# Tuning a nanobody against a bacterial molybdenum cofactor guanylyltransferase

The starting design is a nanobody (VHH) that lies across a helix of its target, a probable bacterial molybdenum cofactor guanylyltransferase, and the strand and loops beside it. All structures and outcomes here are computed, so every verdict on binding is a prediction rather than a measurement.

Target sequence: MESISVFILIGGRNKRFGSAKWGAKINTHTVIERILRTCVIFDKIFLIGKKQPNDLIHLPFLKDMLEINAPINGLYTALEKTTTDWILLLSCDLPLISKDILLELMNNIHKSKNIIIPKVNGRLQPTCALYNRKLKNYCFKQIKNQELSLTKFVMNHDSHYIDFSIQSETFLNMNTKNDLRAAKKILSSKMSSK

Starting nanobody: QVQLQESGGGLVQAGGSLRLSCAGSGRTSSLFLMAWFRQAPGKEREFVSSILIKSGTTVYRDSVKGRFTIARDNAANAVYLQMNSLKPEDTAVYYCAARDAITFKTYWGQGTQVTVSS

Structure prediction before any mutation:
Amino acid sequence: MESISVFILIGGRNKRFGSAKWGAKINTHTVIERILRTCVIFDKIFLIGKKQPNDLIHLPFLKDMLEINAPINGLYTALEKTTTDWILLLSCDLPLISKDILLELMNNIHKSKNIIIPKVNGRLQPTCALYNRKLKNYCFKQIKNQELSLTKFVMNHDSHYIDFSIQSETFLNMNTKNDLRAAKKILSSKMSSK
Amino acid sequence: QVQLQESGGGLVQAGGSLRLSCAGSGRTSSLFLMAWFRQAPGKEREFVSSILIKSGTTVYRDSVKGRFTIARDNAANAVYLQMNSLKPEDTAVYYCAARDAITFKTYWGQGTQVTVSS
């Protein structure tokens, strides 16, 4: 069975949300607690960010290795630090991600593909995706060329896309307090994905 | 549902060593993290070290790095804290903690006293 290291990005665009997204509560649990629960099936779990929050001091943490402010820094850091051939990159912007989604990604690991990534209503989800560690030097080269788009990185490499449009609510992107309310409504109105 | 039993505390001279243990009982199969915290008189409880149960990945407070080692014993369902090169400022009640992966409830032991004399 493939051994997976999970890297959870805890930084991001906090200005519009008004506070750290990882600490926002959805019912009885914070966003980070929900994501950690989903990830306990994996072997290794790390947080990645600019500075370790005091409230999360007890969890493994990696500081972004490069002096840039983009999620691709987190991908590079994960690929550099991983001890497993495959890594899962996750964002706290996706508070409703389920175990079933993550298991489906794992079930699609191929010898011939280096990225396994959801596509939801035509949009790639690069911060909910599996990356092979052999991509490290390509990731660094793209950053050196000042191309910081994870979507472009995915499109430039052999990627396996999985259509999750039926589960689009699971991929709710939380950027605002209205999105937090939408997340709460989704959880209260029906069962989570199987 | 989970009970934590600490042992191994005591009095030791500066520069000495102690090994704390924490045995978990009850519904321990869903625990994902165990940790040690400590509290000195008149101070707030502070994090010392933690270990992720499945992977064995460890975290240490900076002031104990290189001196303390947290380790897990799967055969005994126990977590240990090996404390070397002890200093008087390490004097505190040491608490074992564990966090459940399903409920995210934190369980605490009753604590064990560590006293380091100069």

Residues are numbered sequentially along each chain, with no antibody numbering scheme. CDR3 covers the target helix running from Glu33 to Val40. CDR2 follows the target from Ile41 to Phe46 and, with framework residue Phe47, meets the target loop from Ile57 to Pro60. Each candidate is compared with the parent, the best design up to that point, and mutations are always in the nanobody.

## CDR3 and the target helix

The first candidate is Phe104Ile. In the parent, Phe104 rests against the target's His29, Glu33, Leu36 and Arg37. The mutation is predicted to be very harmful, and no reliable bound pose emerges. Isoleucine is still hydrophobic, so the likely problem is shape: a short, branched side chain cannot cover the surface that a flat ring does.

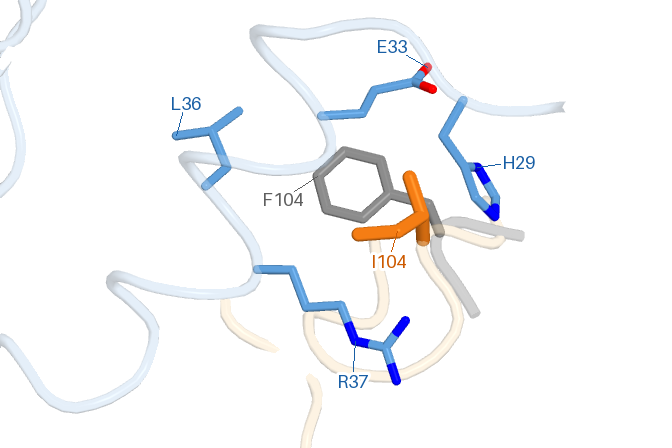
Phe104Ile beside target His29, Glu33, Leu36 and Arg37, with the old side chain gray, the new one orange and target residues blue. Each close-up shows one of several predicted models, with close polar atoms joined by dashes; a bond that most other predictions lack is treated as absent in the text.

Ala101Ile enlarges a residue that touches only the target's Val40. This is predicted to be helpful, and the candidate becomes the parent. Ile101 reaches target Leu36 and Arg37 as well as Val40, and the backbones of nanobody residues 101 and 102 both hydrogen-bond to Arg37. The larger side chain probably covers nonpolar helix surface that alanine leaves exposed, outweighing a lost hydrogen bond from the nanobody's Ser55 to the target's Asp43 backbone.

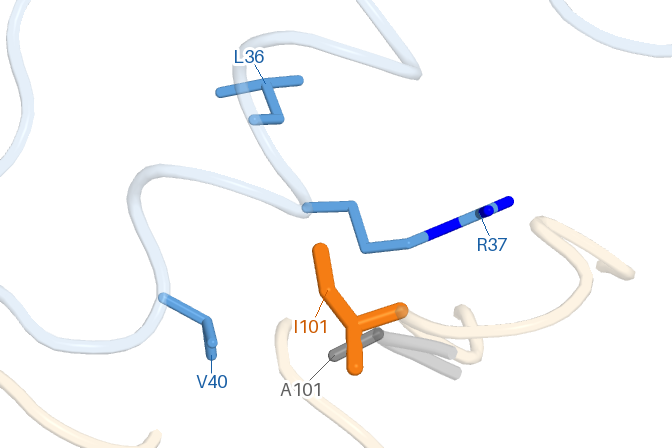
Ala101Ile with target residues Leu36, Arg37 and Val40.

## CDR2 and its CDR3 neighbors

Leu52 leans on the target's Pro60, and the next candidate is Leu52Ser. It is predicted to be strongly harmful. Serine only grazes Pro60, and the nanobody's Val59 loses contact with target Leu59. Ser55 recovers its hydrogen bond to target Asp43, but that seems poor compensation for removing hydrophobic cover from the proline ring.

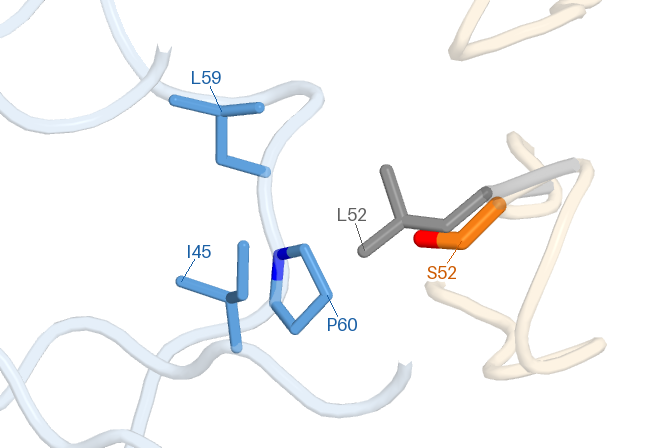
Leu52Ser near target Ile45, Leu59 and Pro60.

Val59Tyr and Arg99Leu come together. Val59 sits against target Leu59 and Pro60, while Arg99 hydrogen-bonds to target His58. The pair is predicted to be very harmful, and the nanobody shifts on the target. Tyr59 contacts Phe46 and Pro60 and hydrogen-bonds to the Ile45 backbone, and Leu99 lies against His58. The nanobody's Phe32 and Phe37 gain contacts, but Ser50 loses its hydrogen bond to target His58, Phe47 leaves Ile57, and Leu52 leaves Pro60. Tyrosine may be too bulky for the original pose, though the two mutations cannot be separated here.

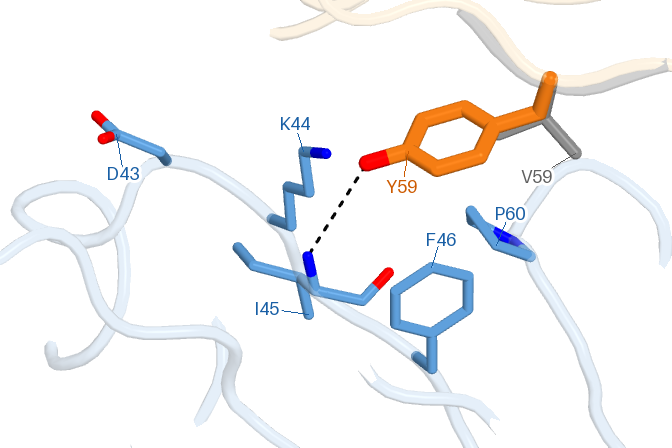
Val59Tyr, with the old nanobody overlaid on the new pose, beside target Asp43, Lys44, Ile45, Phe46 and Pro60.

Another pair, Ser55Trp and Phe104Asn, replaces a serine touching target Lys44 and the ring lying on target Glu33, Leu36 and Arg37. Together they are predicted to be severely harmful, leaving no dependable pose. Since swapping Phe104 for isoleucine has the same result, losing the ring could be explanation enough, and we learn little about tryptophan at 55.

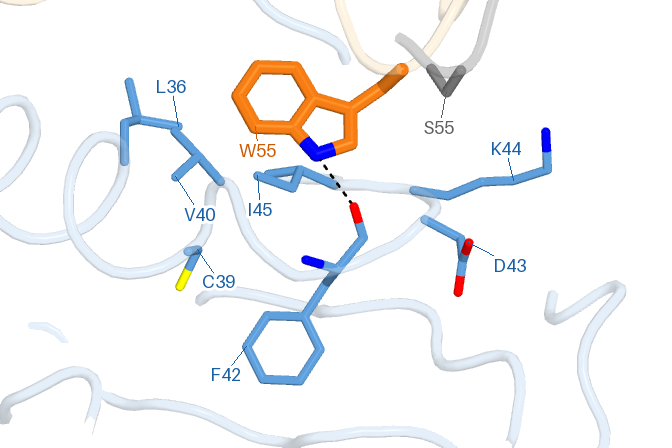
Ser55Trp among target Leu36, Cys39, Val40, Phe42, Asp43, Lys44 and Ile45.

Next come Leu52Met, at the contact with target Pro60, and Ile102Glu, at a residue whose backbone hydrogen-bonds to target Arg37. The combination is predicted to be helpful, and both mutations pass into the new parent. Met52 stays on Pro60, Glu102 only brushes His29 and Arg37, and the nanobody's Lys54 gains a hydrogen bond to the target's Phe42 backbone. Flexible methionine may fit better, or an acid may suit the vicinity of Arg37, although no salt bridge appears. Neither mutation can be credited alone.

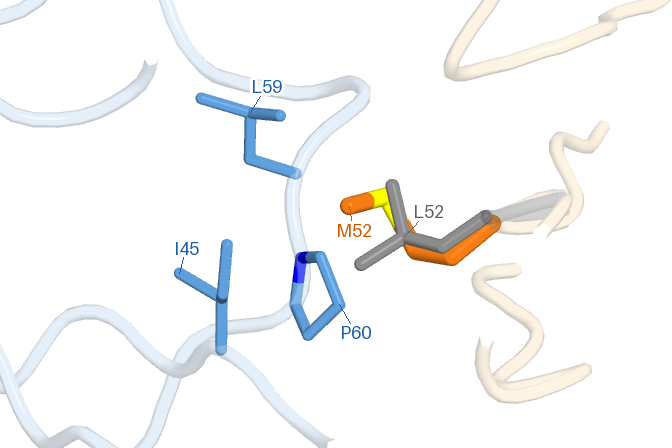
Leu52Met beside target Ile45, Leu59 and Pro60.

Ser55Ala is paired with Arg99Lys. Ser55 touches target Lys44, and Arg99 now makes a salt bridge to target Glu33 along with its hydrogen bond to His58. The changes are predicted to be harmless but bring no gain, so the parent stays. Ala55 still touches Lys44, and Lys99 simply rests on His58. Apparently neither the serine hydroxyl nor the arginine's polar contacts contribute much.

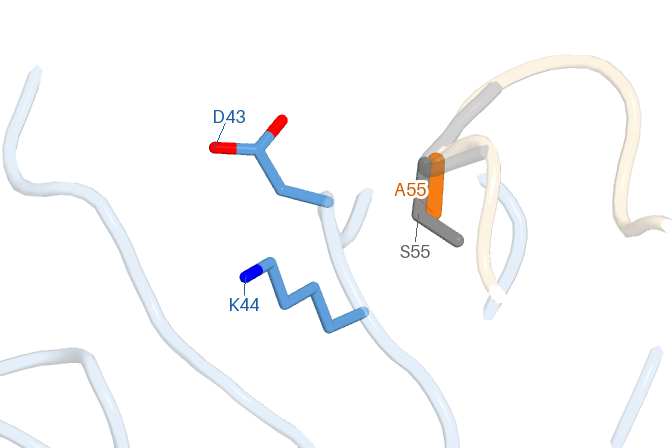
Ser55Ala next to target Asp43 and Lys44.

## Position 55 and the start of the target strand

Ser55Gln puts a longer polar side chain in place of the serine on target Lys44. The mutation is predicted to be helpful and is carried forward. Gln55 hydrogen-bonds to the target backbone at Val40 and Phe42, lies along Asp43, Lys44 and Ile45, and uses its own backbone to bond to Lys44. Elsewhere, the nanobody's Ser50 settles against target His58, while Lys54 gives up its bond to Phe42. Glutamine seems to have both the reach and the amide needed to satisfy backbone groups where the helix ends.

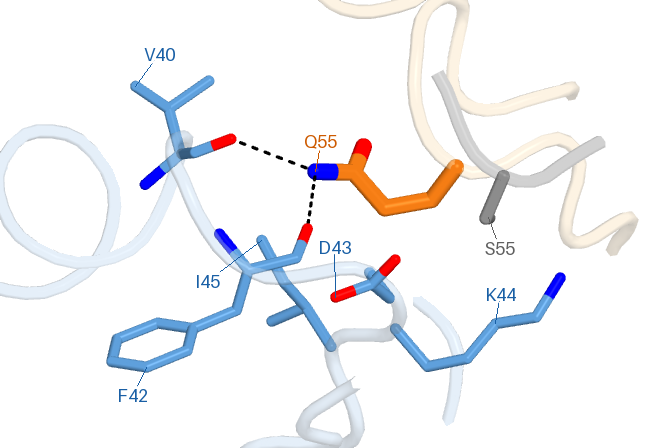
Ser55Gln with target Val40, Phe42, Asp43, Lys44 and Ile45.

Gln55Met then exchanges that amide, with its bonds to target Val40 and Phe42, for a nonpolar side chain of similar length. This is predicted to be harmful. Met55 contacts Val40, Asp43, Lys44 and Ile45 but makes none of glutamine's hydrogen bonds, and the nanobody's Lys54 loses its bond to the Ile41 backbone. The comparison suggests that glutamine's advantage depends on hydrogen bonding as well as on filling space.

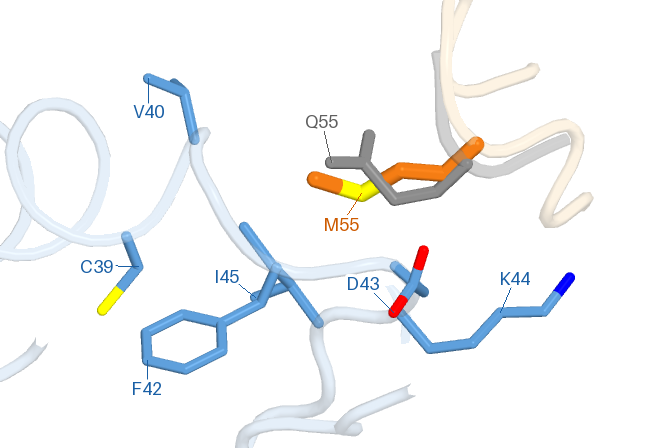
Gln55Met among target Cys39, Val40, Phe42, Asp43, Lys44 and Ile45.

## CDR3 and CDR1 around the helix

Glu102Asp shortens a residue in glancing contact with target His29 and Arg37. It is predicted to be harmless, without improving on the parent, which keeps Glu102. Asp102 hydrogen-bonds to Arg37 through its backbone, as isoleucine did, so side-chain length probably matters little.

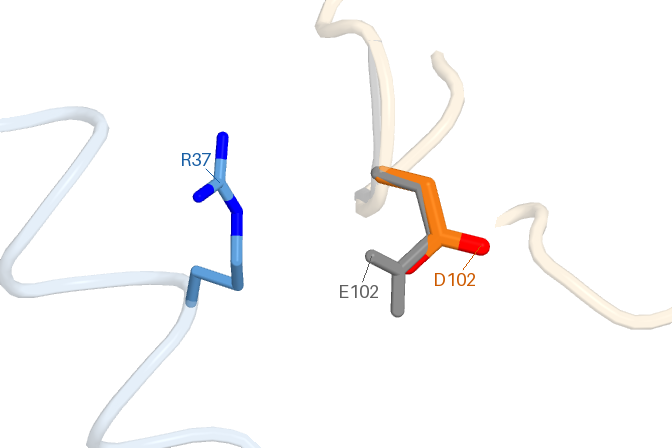
Glu102Asp beside target Arg37.

Thr103 by now only skims the target's His29, and the next candidate is Thr103Asn. The swap is predicted to be neutral and is not kept. Asparagine skims His29 too, as might be expected at the rim of an interface.

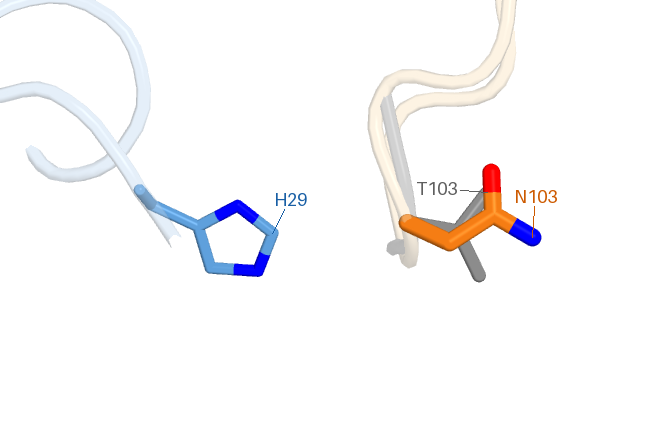
Thr103Asn near target His29.

Ser30Gly, in CDR1, changes a residue with no consistent target contact. It is predicted to be harmless, and the parent stands. Glycine makes no steady contact either. The nanobody's Arg99 loses its salt bridge to target Glu33 and Ile101 slips off target Leu36, at no evident cost.

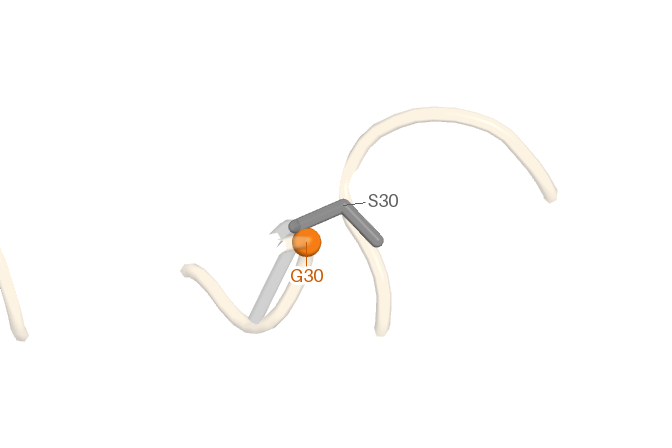
Ser30Gly, with no target residue close enough to be drawn.

Phe104Arg places a positive charge where the ring covers target His29, Glu33, Leu36 and Arg37. The candidate is predicted to be harmful. Arg104 touches and hydrogen-bonds to His29 but leaves the helix packing behind, and it sits near the target's own Arg34 and Arg37. Lost packing and charge repulsion probably both contribute, and new contacts from the nanobody's Phe32 to target Leu36 and Val40 do not make up for them.

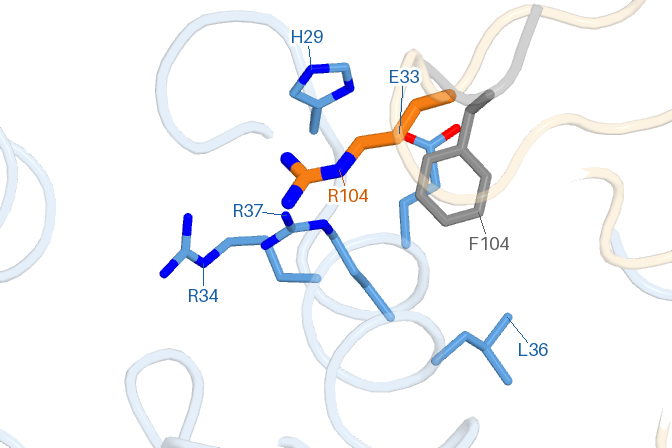
Phe104Arg with target His29, Glu33, Arg34, Leu36 and Arg37.

Thr103Ser removes a methyl group from the residue grazing target His29. This is predicted to be harmless, and the parent is retained. Serine keeps the same faint contact, so the small polar residues tried here look interchangeable.

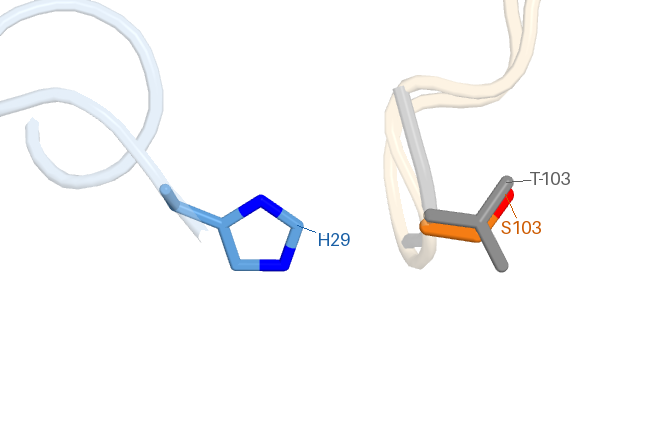
Thr103Ser near target His29.

## Around the target's His58

Phe32Tyr and Leu33Ile are made together in CDR1. Phe32 scarcely reaches target Leu59, while Leu33 lies against target His58. The pair is predicted to be neutral and is not adopted. Tyr32 lightly brushes Leu36, His58 and Leu59, and Ile33 keeps the His58 contact, though the nanobody's Phe104 loses touch with Leu36. Both swaps are conservative, which may be why so little changes.

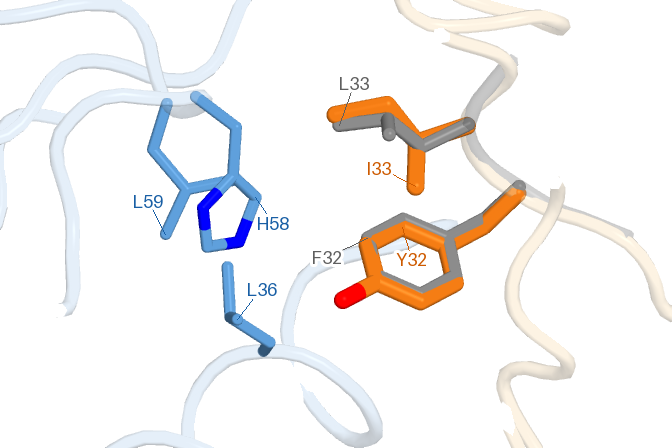
Leu33Ile and Phe32Tyr beside target Leu36, His58 and Leu59.

Arg99Tyr removes the charge behind the salt bridge to target Glu33. It is predicted to be harmless, though no better, so Arg99 remains. Tyr99 rests on His58, the nanobody's Phe32 picks up target Leu36 and Val40, and Ser50 no longer packs against His58. The salt bridge again looks dispensable, or at least replaceable by packing.

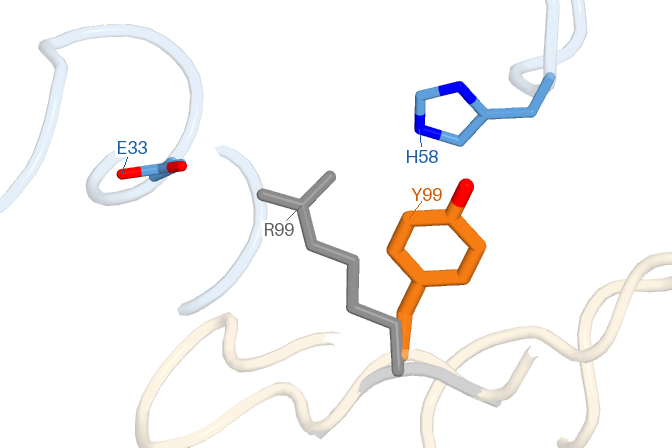
Arg99Tyr with target Glu33 and His58.

Ser50Asp changes a serine that nestles against target His58 and hydrogen-bonds to its backbone. The mutation is predicted to be very harmful, with no trustworthy pose to inspect. A plausible reason is that this close approach leaves little room for a carboxylate, which is costly to bury and cannot donate a hydrogen bond as a hydroxyl can.

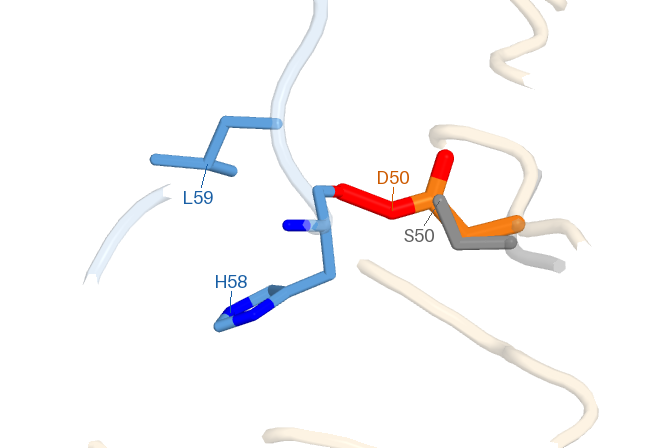
Ser50Asp beside target His58 and Leu59.

Ser50Glu puts a longer acid at the same His58 contact. It is predicted to be strongly harmful as well. Glu50 touches His58 without the backbone hydrogen bond, the nanobody's Phe47 comes off target Ile57 and His58, and Val59 comes off target Leu59. A new salt bridge from Glu102 to target Arg37 does not offset this. Both acids fare badly, so size, charge or both may be responsible.

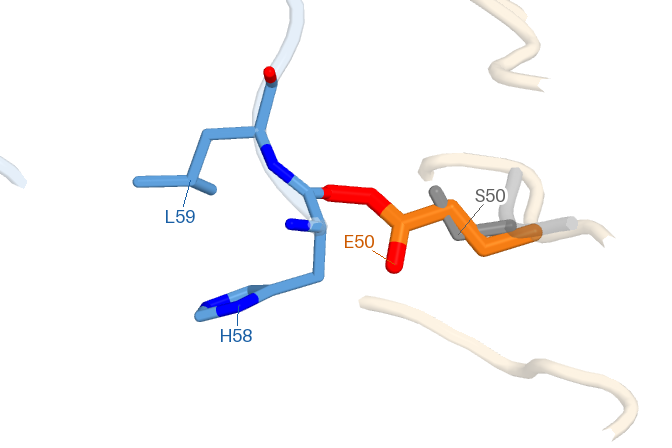
Ser50Glu beside target His58 and Leu59.

## What this target wants from a binder

The best design overall is the Ser55Gln candidate, which also carries Ala101Ile, Leu52Met and Ile102Glu. It has a confidently modelled interface and is predicted to bind much better than the start.

Final nanobody: QVQLQESGGGLVQAGGSLRLSCAGSGRTSSLFLMAWFRQAPGKEREFVSSIMIKQGTTVYRDSVKGRFTIARDNAANAVYLQMNSLKPEDTAVYYCAARDIETFKTYWGQGTQVTVSS

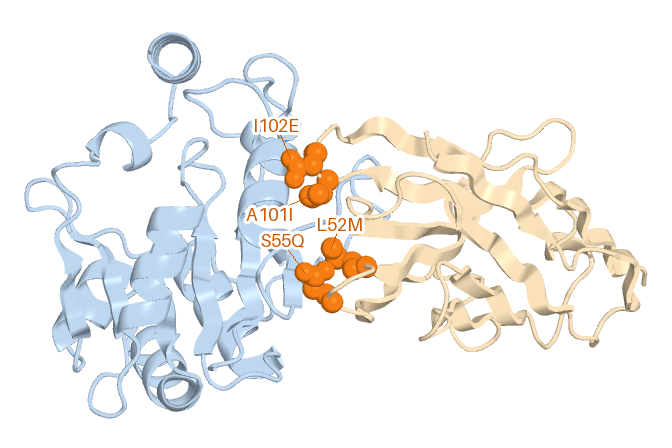
The final complex, with the target pale blue, the nanobody pale orange and side chains that differ from the start as orange spheres.

On the target helix, the predictions favor broad hydrophobic coverage: the nanobody's Phe104 ring over His29, Glu33, Leu36 and Arg37, and Ile101 over Leu36, Arg37 and Val40. Where the helix gives way to the strand, they favor a long polar side chain, Gln55, that can bond to the target backbone at Val40 and Phe42.

At the target's Ile57 to Pro60 loop, they favor a small hydroxyl at nanobody position 50 for the His58 backbone and a sizeable hydrophobe, methionine or leucine, at 52 for Pro60. The nanobody's Phe47, Thr57 and Val59 complete this patch, though none is tested alone. Nanobody positions 30, 32, 33, 99, 102 and 103 look more forgiving, at least of the substitutions tried.

The predictions argue against giving up the ring at 104, adding positive charge near target Arg34 and Arg37, shrinking 52 to serine, making 55 nonpolar in place of glutamine, or putting an acid at 50. They also disfavor Tyr59 combined with Leu99, which displaces the pose. Overall, they favor close packing and hydrogen bonds to the target backbone over salt bridges.